The nanobody in this study covers a patch of a bacterial cupin domain-containing protein where loops, strands and a little helix meet. Phenylalanines, prolines and aliphatic side chains make much of this surface nonpolar, with charged and polar groups set among them.

Target sequence: MPSDNIPSNNSSNNKPSDHQVPHLLTASDIANLPEVTKLHFLNANVVRNTKSLSDLVGMKNLGIHLVRVESGKETTEFHFHEYEEEFIYIISGRGIAEIGDREIEVGAGDFMGFTAPSLPHGMRNPFAEDLVYLMGGERLDFDISEYPKKQKRNFRSHQQRQIVDFDNIATVT

Starting nanobody: QLQLVESGGGLVQAGGSMRLSCAASRNIIMYTKGWHRQAPGKQRELVAKIIFKETKYADSVKGRFTISRDNTKNTVYLQMNSLKVEDTAVYYCAAKDFRYQDYYWGQGTQVTVSS

All structures and outcomes here are computed predictions, and none has been checked by experiment. Residues are numbered sequentially along each chain, without an antibody numbering scheme. Each trial mutates the best design so far, called the reference, and is compared with it.

Trial 1. In the binder's CDR3, R99 rests against target F80 and makes a backbone hydrogen bond to target R153. What does R99W do?

Result: The mutation is predicted to impair binding, so the starting design remains the reference. The variant cannot be placed reliably on the target. A rigid indole may fit less easily here than the flexible, charged arginine.

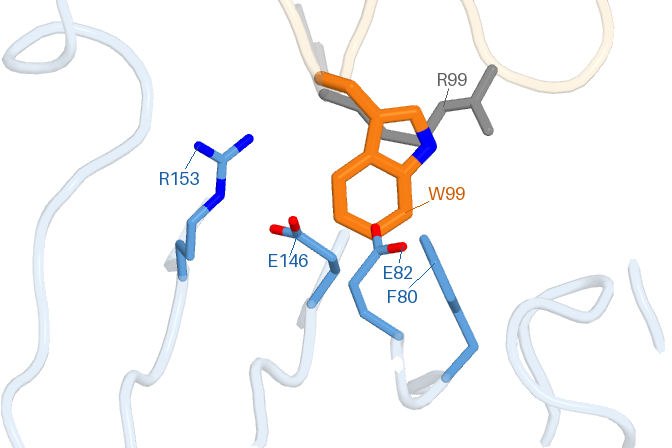
R99W laid onto the earlier design's pose, with the old side chain gray, the new one orange and target F80, E82, E146 and R153 blue. In every panel, a dashed line is a polar contact in that particular model; the text counts only contacts that most of the models share.

Trial 2. Binder E54, in CDR2, lies against target K149. How does E54R fare?

Result: It comes out behind in the prediction and is dropped. Its binding geometry is uncertain, but replacing a negative charge with a positive one beside a lysine plausibly causes repulsion.

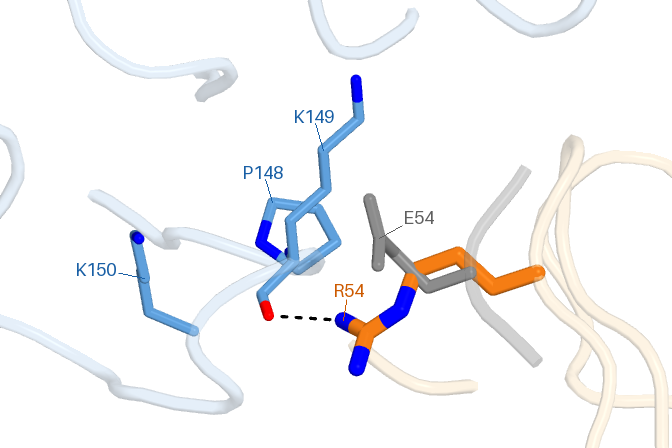
E54R beside target P148, K149 and K150.

Trial 3. Binder I51, also in CDR2, touches target P148. What follows from I51S?

Result: The variant is expected to be a weaker binder, and I51 stays. No dependable pose emerges. Serine is probably too small and polar to cover the proline ring.

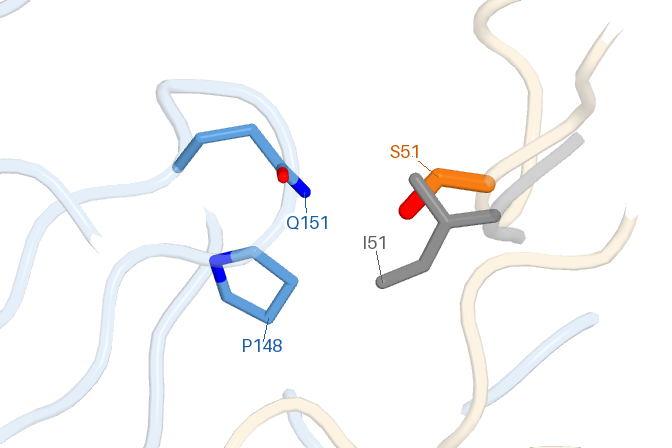
I51S with target P148 and Q151.

Trial 4. In CDR3, binder F98 sits among target F80, P148 and F166, and its backbone bonds to target R153. What is the effect of F98I?

Result: F98I is predicted to improve binding greatly, and this variant becomes the reference. I98 keeps those contacts and adds target E146. Elsewhere, binder T32 gains a hydrogen bond to target Q151, binder R99 reaches target E82, and binder F52 meets target D101 while binder I29 leaves it. A smaller aliphatic side chain may let the surrounding loops settle more closely.

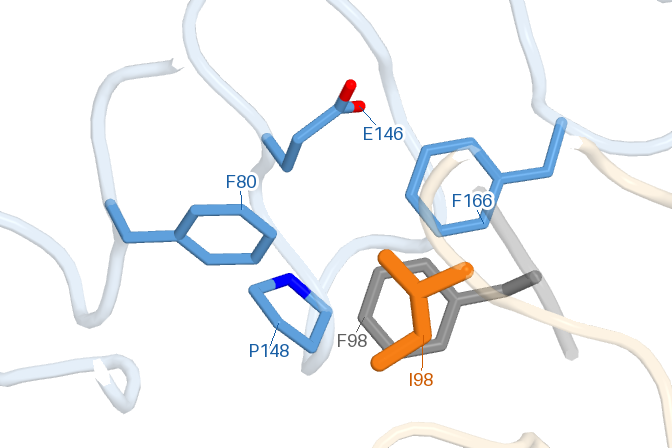
F98I among target F80, E146, P148 and F166.

Trial 5. Binder Q101, in CDR3, leans on target F166 and I169. How does Q101L compare?

Result: Predicted binding is essentially unchanged, and the reference keeps Q101. Leucine touches the same residues, which suggests that glutamine already supplies the packing available here.

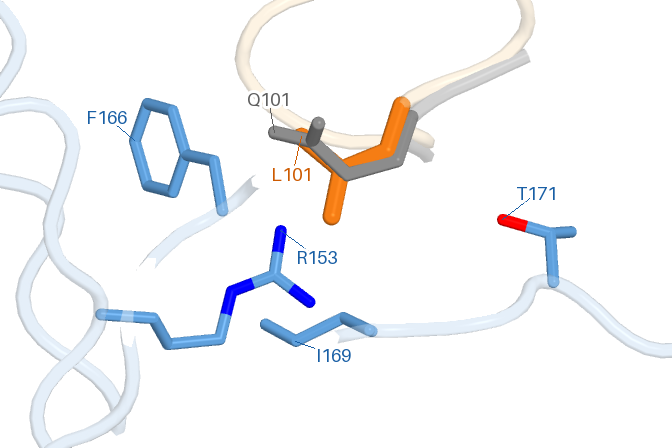
Q101L near target R153, F166, I169 and T171.

Trial 6. The ring of binder F52, in CDR2, contacts target F78, G100, D101, P120 and P148. What happens with F52R?

Result: The variant falls far behind in the prediction and is set aside, with no trustworthy placement on the target. Although arginine could in principle pair with target D101, this mostly nonpolar site probably suits an aromatic ring much better than a charge.

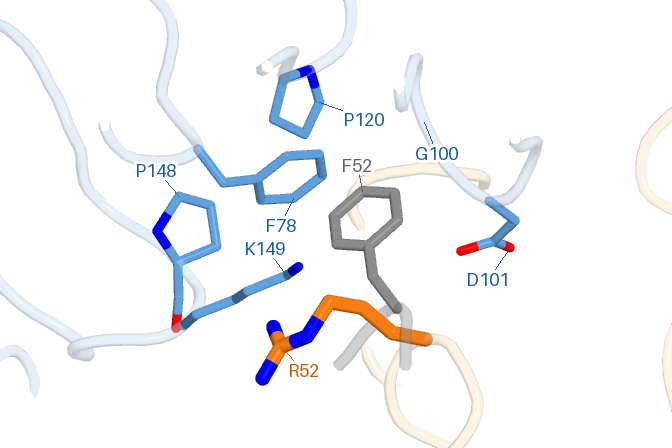
F52R with target F78, G100, D101, P120, P148 and K149.

Trial 7. Binder Y100, in CDR3, makes a backbone hydrogen bond to target T171. What does Y100G do?

Result: A much weaker binder is expected, so Y100 stays. The model finds no convincing arrangement for the complex. Glycine can make the same backbone bond, but its flexibility may keep the loop from holding the required shape.

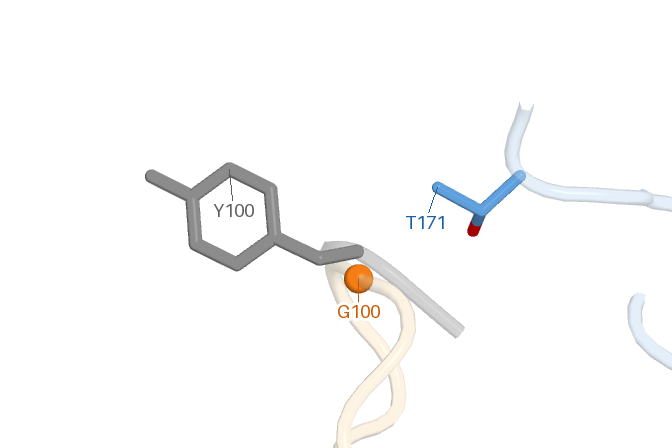
Y100G next to target T171.

Trial 8. Binder I98 touches target F80, E146, P148 and F166, with a backbone bond to target R153. How does I98L fare?

Result: The two designs come out about level in the prediction, and I98 is retained. Leucine loses the contact with target E146 but preserves the rest, so either branching pattern appears to serve at this size.

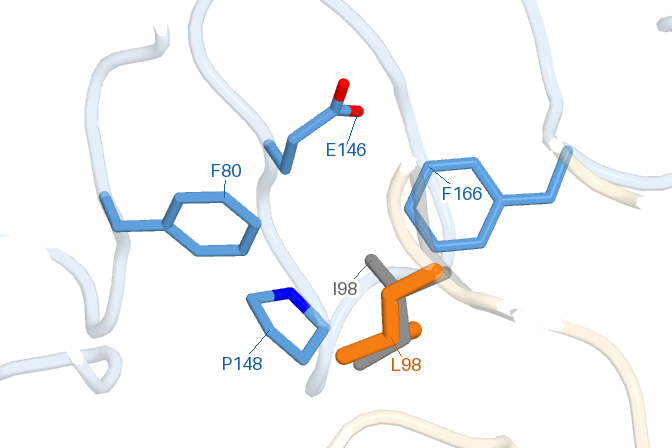
I98L among target F80, E146, P148 and F166.

Trial 9. In CDR1, binder M30 lies against target F80 and P120. What is the effect of M30F?

Result: M30F is predicted to impair binding severely and is not kept. Its contacts cannot be assigned with confidence. A stiff ring may be unable to follow a contour that methionine bends to fit.

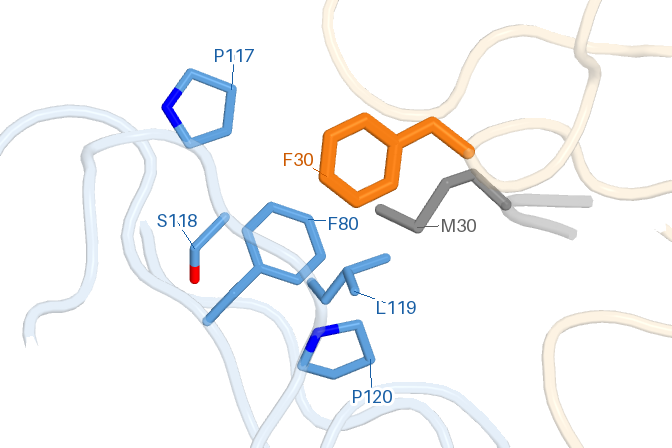
M30F beside target F80, P117, S118, L119 and P120.

Trial 10. Binder F52 contacts target F78, G100, D101, P120 and P148, while the backbone of binder Y100 bonds to target T171. What follows from F52Y/Y100G?

Result: The pair comes out far behind in the prediction, without a reliable pose, and the reference stands. Y100G alone already carries a large penalty, so this trial cannot show whether tyrosine is tolerated at binder position 52.

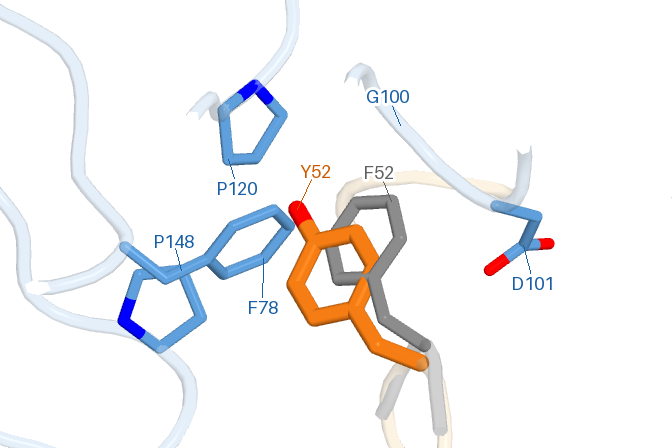
F52Y with target F78, G100, D101, P120 and P148.

Trial 11. Binder D102, in CDR3, only grazes target T171. How does D102N compare?

Result: The variant is expected to be a stronger binder and becomes the reference, now carrying F98I/D102N. N102 has equally little contact with target T171, so the contacts do not explain the gain. Removing a negative charge might help through longer-range electrostatics or loop shape.

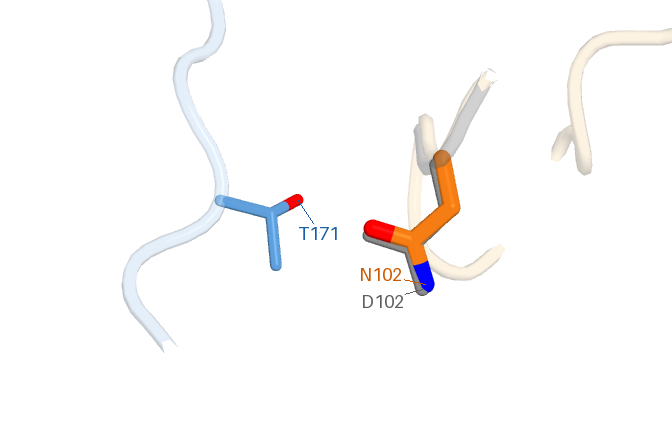
D102N near target T171.

Trial 12. With N102 now beside it, binder Q101 still rests on target F166 and I169. What does Q101L do in this setting?

Result: Again the prediction shows little difference, and Q101 stays. Leucine keeps the same partners, while binder M30 loses target L119 and binder I98 loses target E146. Extra hydrophobicity at this position seems to offer no net benefit.

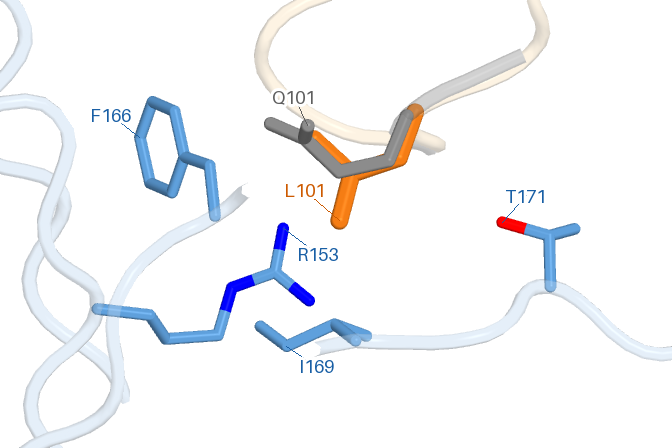
Q101L with target R153, F166, I169 and T171.

Trial 13. Binder M30 touches target F80, L119 and P120, and binder Q101 touches target F166 and I169. What happens with M30I/Q101V?

Result: Together the mutations are predicted to impair binding sharply, and neither is carried forward. The pose is unresolved. Both introduce shorter side chains that branch near the backbone and may not reach their partners, but the loss cannot be assigned to either alone.

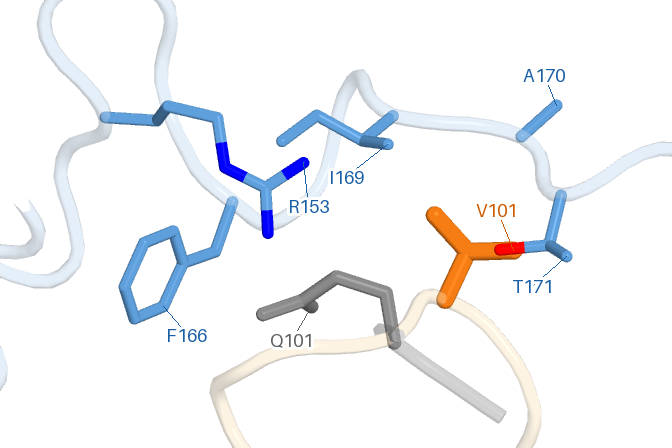
Q101V laid onto the earlier design's pose, near target R153, F166, I169, A170 and T171.

Trial 14. In CDR2, binder I51 sits against target P148, and binder K53 donates a hydrogen bond to the backbone of target D101. How does I51T/K53G fare?

Result: It comes out ahead in the prediction, and both mutations join the reference. T51 stays on target P148 and adds a hydrogen bond to target Q151. G53 makes no persistent contact, and binder I98 loses target E146. Threonine offers a hydroxyl while keeping a methyl group that serine lacks, which could explain the contrast with I51S. Glycine may also ease the CDR2 turn, so the credit belongs to the pair.

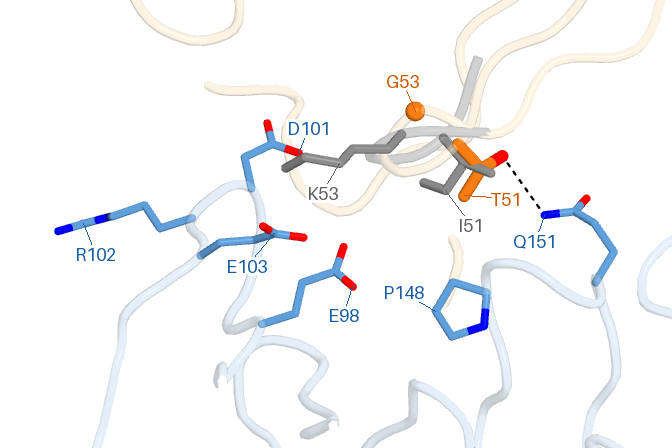
I51T/K53G with target E98, D101, R102, E103, P148 and Q151.

Trial 15. In this reference, binder Y100 retains its backbone bond to target T171. What is the effect of Y100G alongside the altered CDR2?

Result: Once more the variant is expected to be a far weaker binder, and tyrosine is kept. The glycine only brushes target R153 and T171. Binder Q101 takes over the backbone bond to T171 and leaves target F166. This shift supports the idea that tyrosine helps hold CDR3 in position.

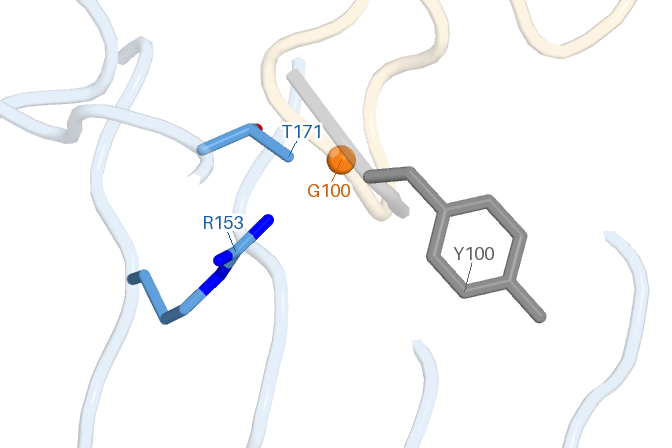
Y100G beside target R153 and T171.

Trial 16. Binder M30 spans target F80, L119 and P120. What does M30L do?

Result: The prediction puts M30L behind, so methionine stays. Leucine reaches only target P120, and a new hydrogen bond from binder K96 to the backbone of target F166 evidently does not compensate. Taken with the other variants at this position, this suggests a preference for a long, unbranched side chain.

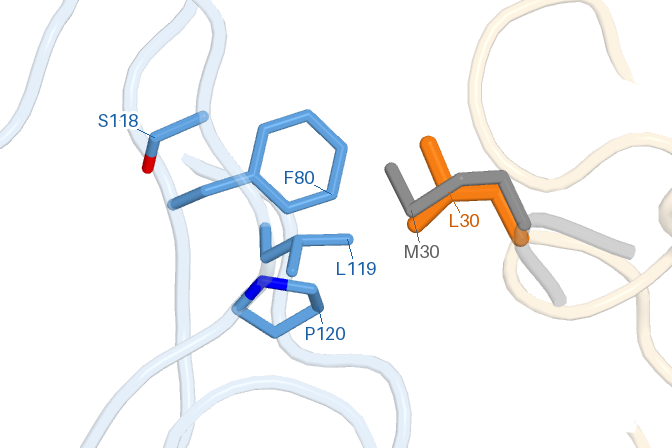
M30L with target F80, S118, L119 and P120.

Trial 17. Binder I29, in CDR1, contacts target D101 and L119. How does I29M compare?

Result: Expected binding is about the same, and I29 is retained. Methionine keeps target D101 and trades target L119 for target G100. Binder F52 gains target K149, while binder M30 loses target L119. These small exchanges may simply cancel.

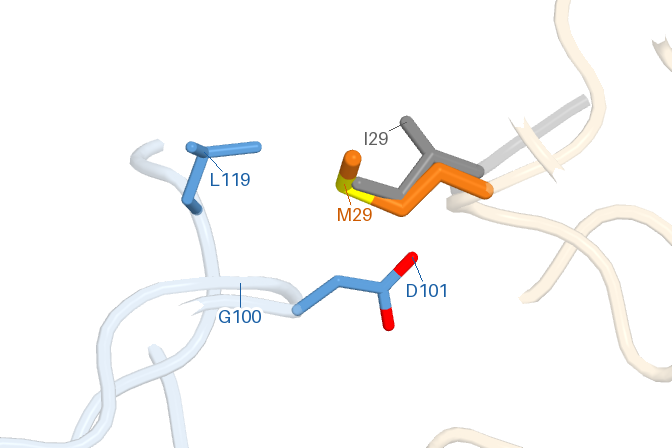
I29M near target G100, D101 and L119.

The best design overall is the reference from trial 14, I51T/K53G/F98I/D102N. It comes out far ahead of the start in the prediction, and its interface is modelled with moderate confidence.

Final nanobody: QLQLVESGGGLVQAGGSMRLSCAASRNIIMYTKGWHRQAPGKQRELVAKITFGETKYADSVKGRFTISRDNTKNTVYLQMNSLKVEDTAVYYCAAKDIRYQNYYWGQGTQVTVSS

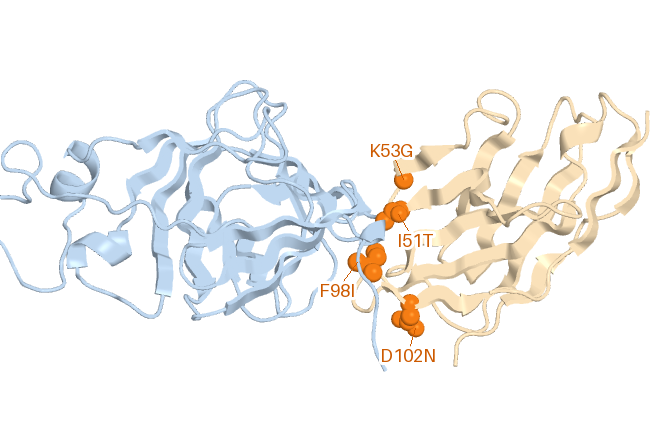
The whole final complex, with the target pale blue, the binder pale orange and the side chains that differ from the start as orange spheres.

Against this target, the predictions favor nonpolar side chains shaped to fit the surface formed by target F78, F80, P120, P148 and F166. On the binder, that means phenylalanine at 52, flexible methionine at 30, and isoleucine or leucine in preference to phenylalanine at 98. CDR3 also makes backbone bonds to target R153 and T171. It fares best with R99, which forms a salt bridge to target E82 in the final model, with Y100, and with neutral asparagine at 102.

Around that core, the predictions favor binder T51 together with G53, with the hydroxyls of binder T51 and T32 placed near target Q151. Binder R69 and N71 engage target D101, and binder K49 and K96 pair with target D167, although no trial tests these positions. Binder position 29 accepts methionine and position 101 accepts leucine, with no predicted gain.

The binder changes that the predictions disfavor are arginine at 52 or 54, glycine at 100, serine at 51, tryptophan at 99, and phenylalanine or leucine at 30.